Reading a nanobody interface on a PqqD family protein

The target is a PqqD family protein from a Flavobacteriaceae bacterium, and the binder is a nanobody, a single-domain antibody. Both chains are numbered sequentially from the first residue shown, so the binder's numbers do not follow an antibody scheme.

Target sequence: MNKITKIKITKEEYKNISKYTAIPIGIVFLEEKKGCYLQGNKEDFEKLLDKLSNYFVEHGTDKKEEINAIGYNIERLIDKLSIIYDEN

Starting binder sequence: QVQLQESGGGLVQAGGSLRLSCVASGRYFSKELMVWFRQAPGKERKFVAAIHGEDTKYAESVKGRFTISRDNAKNTVHLQMNSLKPEDTAVYYCHSMPLRSGPGYWGKGTQVTVSS

Here is the predicted structure of the unmutated complex.
Amino acid sequence: MNKITKIKITKEEYKNISKYTAIPIGIVFLEEKKGCYLQGNKEDFEKLLDKLSNYFVEHGTDKKEEINAIGYNIERLIDKLSIIYDEN
Amino acid sequence: QVQLQESGGGLVQAGGSLRLSCVASGRYFSKELMVWFRQAPGKERKFVAAIHGEDTKYAESVKGRFTISRDNAKNTVHLQMNSLKPEDTAVYYCHSMPLRSGPGYWGKGTQVTVSS
């Protein structure tokens, strides 16, 4: 049985993800009393992580060889979403 | 938690080569985005190279001279540095995305010094 994972994010983080890449159809955005979440299975979150990593490679650094704001945003998003790899 | 350790730095004459290694301990995912940075004294940390899957990206200043690679069986990322120049002198840091360590887990890196 595929485990459904629910990951807390902010509305701003969701908007950033949506700017960077299409969110896999199996991942839904939820607004609940306790906060906002992305919910989906591990495979779909892995696809999202892959898409964000690709965007970092293409857009996450500038011509001065520095990580730009997009790159830092992606770093934080990847760290937050990687909870799917925690053992439970 | 993932911890990264850099090694392979040293003193080398211009034109020489060094091979840096970054060994991940704890959980390591073969599809993680892995990035090398470097920082010279008094300068901002600079991007050097990244690898994600088969995709690589290099800073223009190292393109053609440096090669990033990954050995998933050993949880290791390498940076092969050829045709070294004094401008390459810096502390080199390995960074994994997703990195669970946060800012407080940046290690000391590995020093590369290129003499003319």
């Amino acid at each position: 049985m595929n485990k459904i994972t629910k990951i807390k994010i902010t509305k701003e983080e969701y908007k950033n993800i949506s700017k960077y890449t299409a969110i896999p159809i199996g991942i839904v955005f939820l607004e609940e009393k306790k906060g906002c979440y992305l919910q989906g299975n591990k495979e779909d979150f892995e696809k999202l992580l892959d898409k964000l990593s690709n965007y970092f490679v293409e857009h996450g650094t500038d011509k001065k060889e520095e990580i730009n704001a997009i790159g830092y945003n992606i770093e934080r998003l990847i760290d937050k979403l990687s909870i799917i790899y925690d053992e439970n | 938690q993932v911890q990264l350790q850099e090694s392979g730095g040293g003193l080398v004459q211009a034109g020489g080569s060094l091979r840096l290694s970054c060994v991940a301990s704890g959980r390591y995912f073969s599809k993680e985005l892995m990035v090398w940075f470097r920082q010279a004294p008094g300068k901002e940390r600079k991007f050097v190279a990244a690898i994600h899957g088969e995709d690589t990206k290099y800073a223009e200043s190292v393109k053609g001279r440096f090669t990033i690679s990954r050995d998933n069986a050993k949880n290791t990322v390498h940076l092969q540095m050829n045709s070294l120049k004094p401008e390459d002198t810096a502390v080199y840091y390995c960074h994994s995305m997703p990195l669970r360590s946060g800012p407080g887990y940046w290690g000391k890196g590995t020093q590369v010094t290129v003499s003319s």

The site on the target was built mostly from helical residues, among them Asp50, Ser53, Asn54, Phe56, Val57, Glu75, Ile78, Asp79 and Ser82, with a loop around Thr61 to Ile67 and the chain end near Asp86. It mixed a few greasy side chains with many acidic ones. In the starting model, the binder's first loop (CDR1) placed Leu33 against the target's Ser53 and Phe56, and Arg27 beside Tyr85 and Asp86. The second loop (CDR2) brought His52 to Asp50, Ser53 and Asn54, and Lys57 to Val57. The third (CDR3) reached Glu75, Ile78, Ser82 and Asp86. Framework residues Lys46 and Phe47 covered the target's Thr61 to Glu66 stretch.

All structures and all effects described here were computed; none was measured at the bench. Each mutant was compared with the working design, meaning the best version so far.

1. The first mutant had isoleucine in place of Leu33 in CDR1. Leu33 lay against the target's Ser53 and Phe56. The mutant was predicted to bind about as tightly as the working design, which stayed unchanged. Ile33 kept both contacts, while a few small contacts shifted elsewhere. The likely reason is that leucine and isoleucine are equally greasy and almost equal in size.

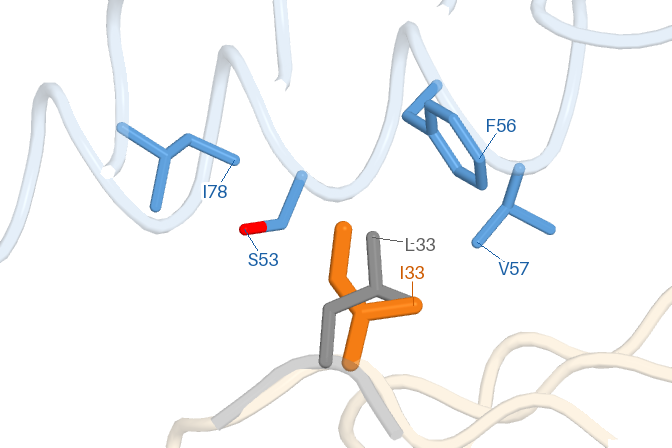
Isoleucine in place of the binder's Leu33 (old side chain gray, new one orange), with the target's Ser53, Phe56, Val57 and Ile78 in blue. Each close-up shows one of several predicted models, with close polar atoms joined by dashes; a bond that most other predictions lack is treated as absent in the text.

2. The second mutant carried two replacements: leucine for Ala59 in CDR2 and tyrosine for Arg100 in CDR3. Ala59 rested on the target's Glu65; Arg100 lay against Ser82, hydrogen-bonded to its backbone and formed a salt bridge with Asp86. The pair was predicted to bind far more weakly and was not kept. The model gave no reliable placement for either new side chain, so new contacts cannot be read. Losing a positive charge beside Asp86 may have hurt, but the two replacements were not separated.

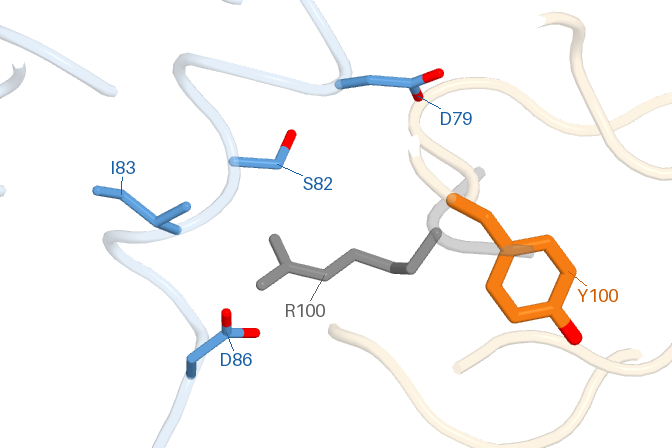
Tyrosine in place of the binder's Arg100, with the target's Asp79, Ser82, Ile83 and Asp86.

3. Next came isoleucine in place of Leu99 in CDR3. The contact of Leu99 was a hydrogen bond from its own backbone to the target's Asp79, with no steady packing by the side chain. Predicted binding was about the same, and Leu99 was retained. Ile99 made only a marginal contact with Asp79. The side chain had little role here to begin with, which probably explains the small effect.

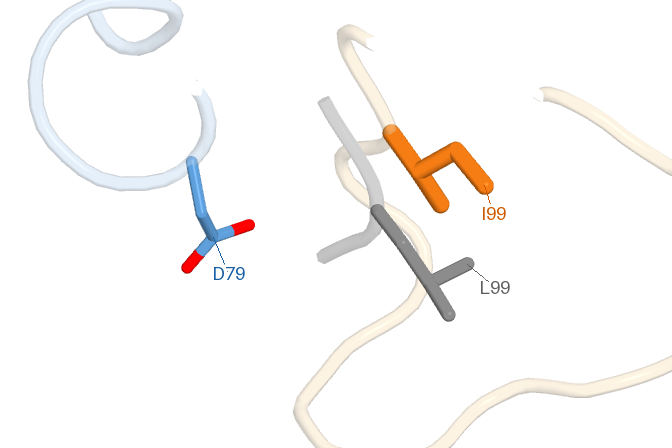
Isoleucine in place of the binder's Leu99, with the target's Asp79.

4. The fourth mutant had asparagine in place of Asp55 in CDR2. Asp55 only grazed the target's Asn54, with the acidic Glu58 nearby. This mutant was predicted to bind more tightly, and it became the working design. Asn55 lay against the target's Val57 and hydrogen-bonded to Glu58, although the binder's His52 lost its hydrogen bond to Asn54. A plausible reason is charge: aspartate would be repelled by Glu58, whereas neutral asparagine can bond with it.

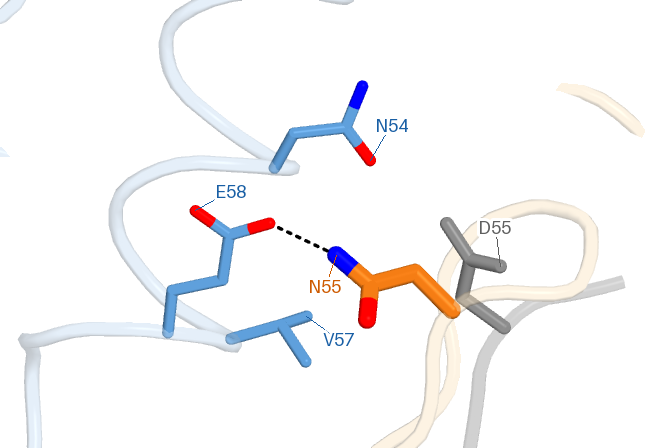
Asparagine in place of the binder's Asp55, with the target's Asn54, Val57 and Glu58.

5. With Asn55 in place, phenylalanine replaced His52, also in CDR2. His52 hydrogen-bonded to the target's Asp50 and lay against Asp50, Ser53 and Asn54. The mutant was predicted to bind more tightly again, and Phe52 was carried forward. It gave up the hydrogen bond but covered the same three residues. Elsewhere, the binder's Lys31 gained a salt bridge with Asp50, and Asn55 a hydrogen bond to Asn54. The larger, greasier ring probably suited this patch better than the polar one.

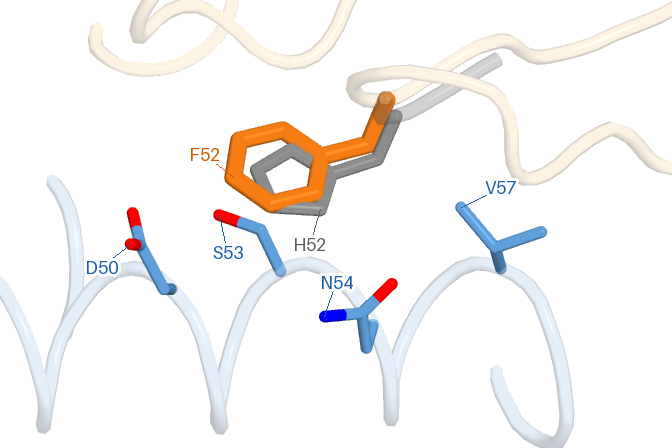
Phenylalanine in place of the binder's His52, with the target's Asp50, Ser53, Asn54 and Val57.

6. Two replacements were then made together: phenylalanine for Leu33 and leucine for Phe52. Leu33 covered the target's Ser53 and Phe56, and Phe52 covered Asp50, Ser53 and Asn54. The double mutant was predicted to bind far more weakly, so the working design stood. Phe33 added contact with Ile78, but Leu52 no longer reached Asn54, and Asn55 lost its contacts with Val57 and Glu58. An oversized side chain at 33, a missing ring at 52, or both could be responsible; this mutant cannot say which.

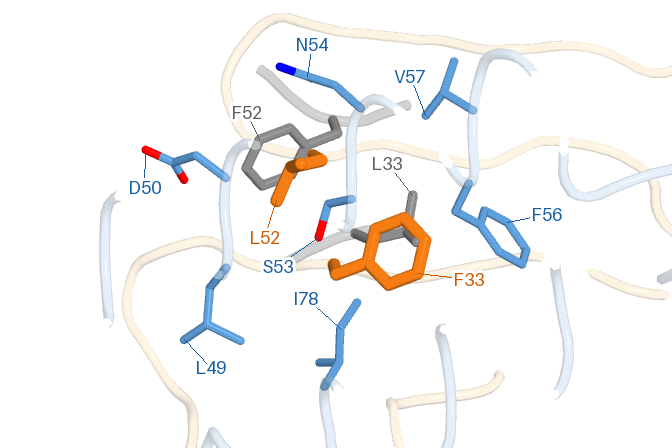
Phenylalanine in place of the binder's Leu33 and leucine in place of its Phe52, with the target's Leu49, Asp50, Ser53, Asn54, Phe56, Val57 and Ile78.

7. Another pair followed: arginine for Lys57 in CDR2 and tyrosine for His95 in CDR3. Lys57 lay along the target's Val57, and His95 hydrogen-bonded to Glu75. The mutant was predicted to bind more weakly and was set aside. Yet Arg57 gained contact with Glu58 and hydrogen bonds to Thr61, and Tyr95 kept the bond to Glu75. Small losses appeared elsewhere, including a hydrogen bond from the backbone of the binder's Ser61 to Glu65. The contacts do not clearly account for the result, and neither replacement can be blamed alone.

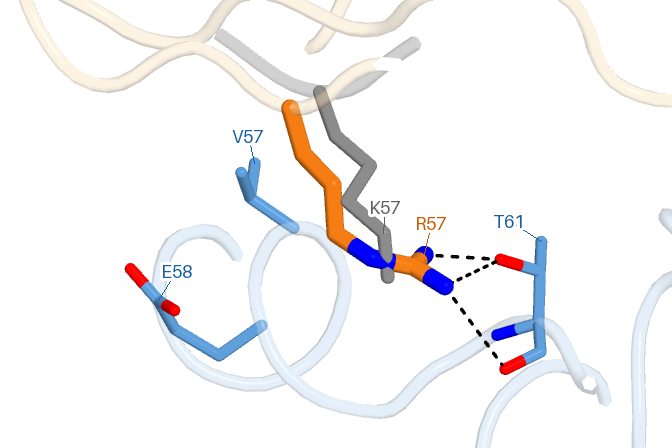
Arginine in place of the binder's Lys57, with the target's Val57, Glu58 and Thr61.

8. The eighth mutant had glycine in place of Pro103, late in CDR3. Pro103 had no lasting contact with the target. Predicted binding was about the same, and proline stayed. Gly103 did no more than brush Asp79. A position that contributes little contact probably has little to lose.

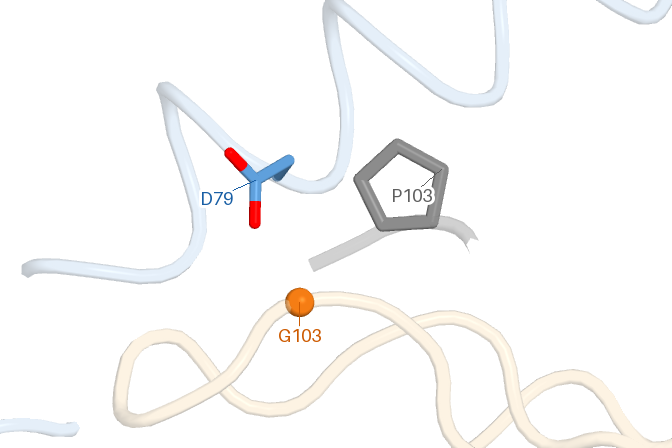
Glycine in place of the binder's Pro103, the old binder laid onto the new pose, with the target's Asp79.

9. Valine then took the place of Phe52, which still covered the target's Asp50, Ser53 and Asn54. The mutant was predicted to bind more weakly, and Phe52 stayed. Val52 touched Ser53 and Asn54 but not Asp50, and the binder's Lys31 lost its salt bridge with Asp50. Valine is greasy but much smaller than phenylalanine, so it probably left part of the patch uncovered.

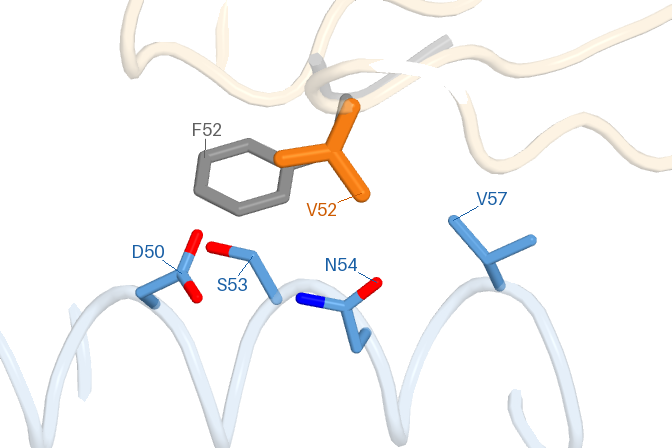
Valine in place of the binder's Phe52, with the target's Asp50, Ser53, Asn54 and Val57.

10. Glycine was next placed at Asn55. The asparagine hydrogen-bonded to the target's Asn54 and Glu58 and lay against Val57. This mutant was predicted to bind far more weakly and was dropped. Gly55 made no steady contact, and the binder's Phe47 also lost its contact with Glu65. Glycine has no side chain with which to replace what asparagine did, which is the likely reason.

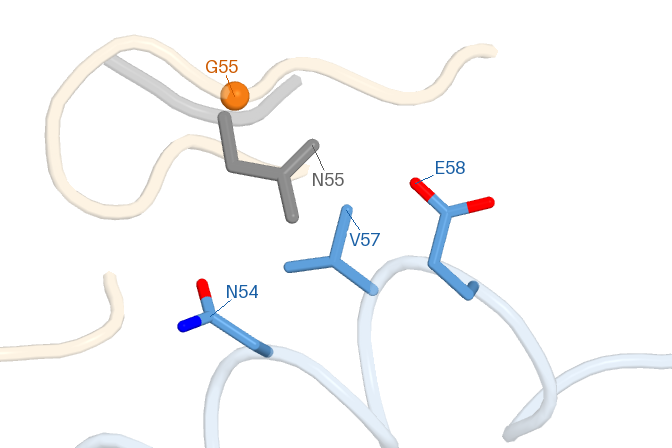
Glycine in place of the binder's Asn55, with the target's Asn54, Val57 and Glu58.

11. Serine was tried in place of Phe52, the residue covering the target's Asp50, Ser53 and Asn54. It was predicted to bind far more weakly, and the working design did not change. Ser52 gained a hydrogen bond to Asn54 but otherwise touched only Ser53, while Asn55 lost its own bond to Asn54. One new hydrogen bond probably could not make up for the lost bulk of the ring.

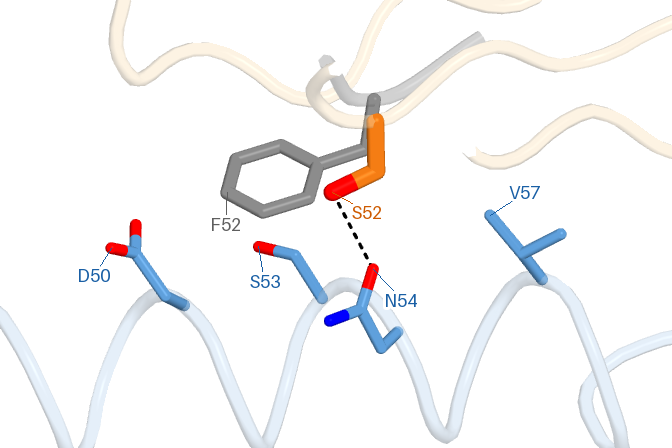
Serine in place of the binder's Phe52, with the target's Asp50, Ser53, Asn54 and Val57.

12. This mutant combined leucine for Asn55 with glycine for Arg100. Asn55 held its hydrogen bonds to the target's Asn54 and Glu58 and its contact with Val57; in this model Arg100 lay against Ser82. The pair was predicted to bind more weakly and was not adopted. Leu55 still covered Asn54, Val57 and Glu58 but without hydrogen bonds, and Gly100 touched nothing steadily. Lost polar contacts at 55 and a lost side chain at 100 are both reasonable suspects, and they were not tested apart.

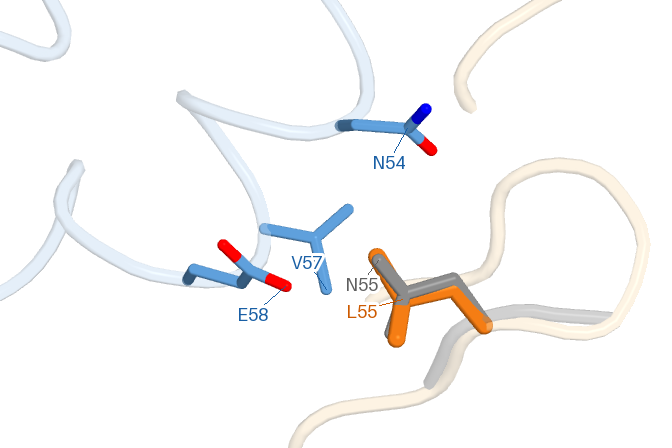
Leucine in place of the binder's Asn55, with the target's Asn54, Val57 and Glu58.

13. Tryptophan for Lys31 in CDR1 was paired with tyrosine for Phe52. Lys31 formed a salt bridge with the target's Asp50, and Phe52 covered Asp50, Ser53 and Asn54. Predicted binding was about the same, so both original residues remained. Trp31 found no steady partner, whereas Tyr52 kept all of the ring's contacts and added a hydrogen bond to Asp50. That gain may have offset the lost salt bridge, though the pair does not prove it.

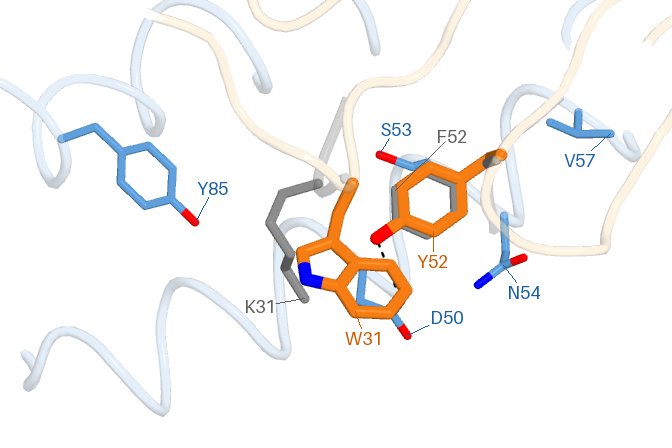
Tryptophan in place of the binder's Lys31 and tyrosine in place of its Phe52, with the target's Asp50, Ser53, Asn54, Val57 and Tyr85.

14. Valine for Leu33 was combined with asparagine for Ser101 in CDR3. Leu33 covered the target's Ser53 and Phe56; Ser101 had no steady contact. The double mutant was predicted to bind more tightly, and both replacements entered the working design. Val33 kept the same two contacts, and Asn101 still made none. Hydrogen bonds from the binder's Ser61 backbone to Glu65 and from His95 to Glu75 were even lost. The contacts therefore do not explain the gain, and it cannot be assigned to either replacement.

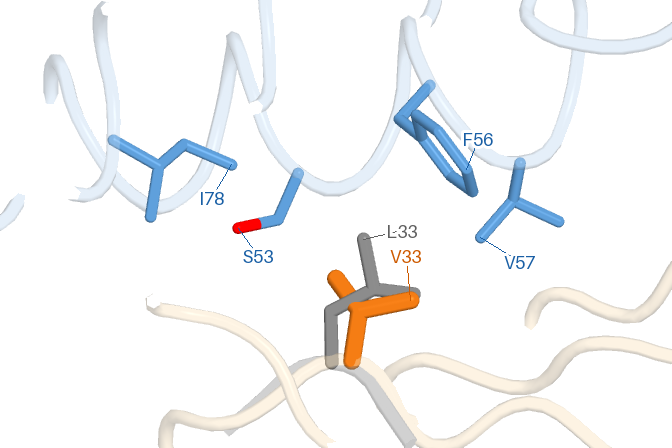
Valine in place of the binder's Leu33, with the target's Ser53, Phe56, Val57 and Ile78.

15. Methionine was then put in place of Pro98 in CDR3, where proline made only faint contact with the target's Ile78, Asp79 and Ser82. Predicted binding was about the same, and Pro98 was kept. Met98 lay against Ser82 and Tyr85, and the two hydrogen bonds to Glu65 and Glu75 returned. Why these additions brought no benefit is not clear from the contacts.

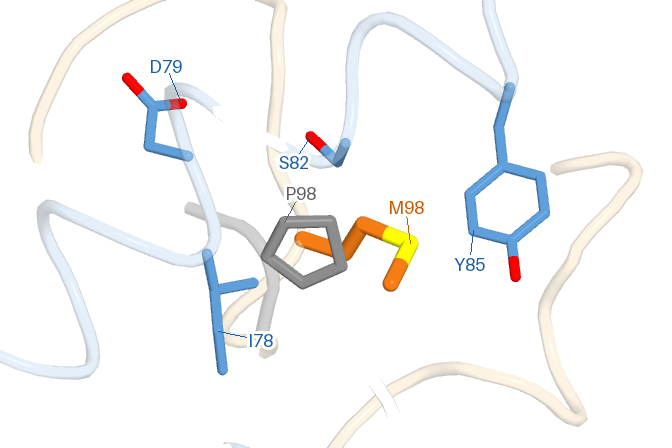
Methionine in place of the binder's Pro98, with the target's Ile78, Asp79, Ser82 and Tyr85.

16. Leucine replaced Lys57, which lay along the target's Val57 and hydrogen-bonded to the backbone of Glu58 and to Thr61. The mutant was predicted to bind far more weakly, and Lys57 stayed. Leu57 kept the contact with Val57 but neither hydrogen bond. Leucine cannot form such bonds and carries no charge, which probably made it a poor fit beside polar and acidic neighbors.

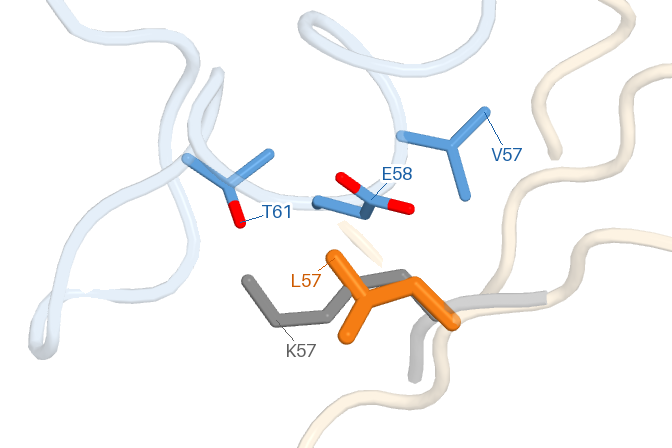
Leucine in place of the binder's Lys57, with the target's Val57, Glu58 and Thr61.

The best design was therefore the one carrying Val33, Phe52, Asn55 and Asn101, predicted to bind far more tightly than the starting binder.

Final binder sequence: QVQLQESGGGLVQAGGSLRLSCVASGRYFSKEVMVWFRQAPGKERKFVAAIFGENTKYAESVKGRFTISRDNAKNTVHLQMNSLKPEDTAVYYCHSMPLRNGPGYWGKGTQVTVSS

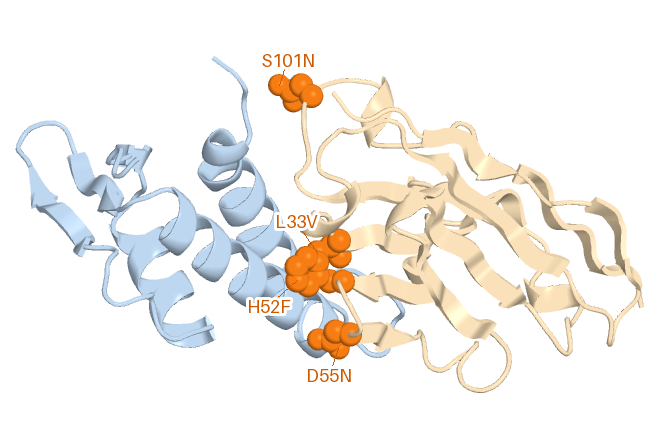
The whole final complex, target pale blue and binder pale orange, with the side chains that differ from the start as orange spheres.

What does this target want from a binder? The predictions favor a CDR2 that does most of the work. Position 52 wants an aromatic ring over the target's Asp50, Ser53 and Asn54: phenylalanine improved on histidine, valine and serine fell short, and tyrosine held level alongside a change at 31. Position 55 wants a neutral, polar side chain that can bond with Asn54 and Glu58. Aspartate was worse there, glycine much worse, and leucine failed only in company with another change. Position 57 favors lysine, which pairs a greasy stem with a polar, charged end; leucine kept only the first, and the verdict on arginine is clouded by its partner.

Position 33 wants a compact greasy residue against Ser53 and Phe56. Leucine and isoleucine were equivalent, and valine belonged to a better pair, but its own share is unknown. Positive charges suit the acidic rim: in the final model, Lys46 paired with Glu66, Arg100 with Asp86 and Arg27 with Glu87. Both mutants lacking Arg100 did worse, though each carried a second change. Positions 98, 99 and 103 tolerated the single replacements tried. The predictions advise against small side chains at 52, an empty position at 55, and negative charge facing Glu58.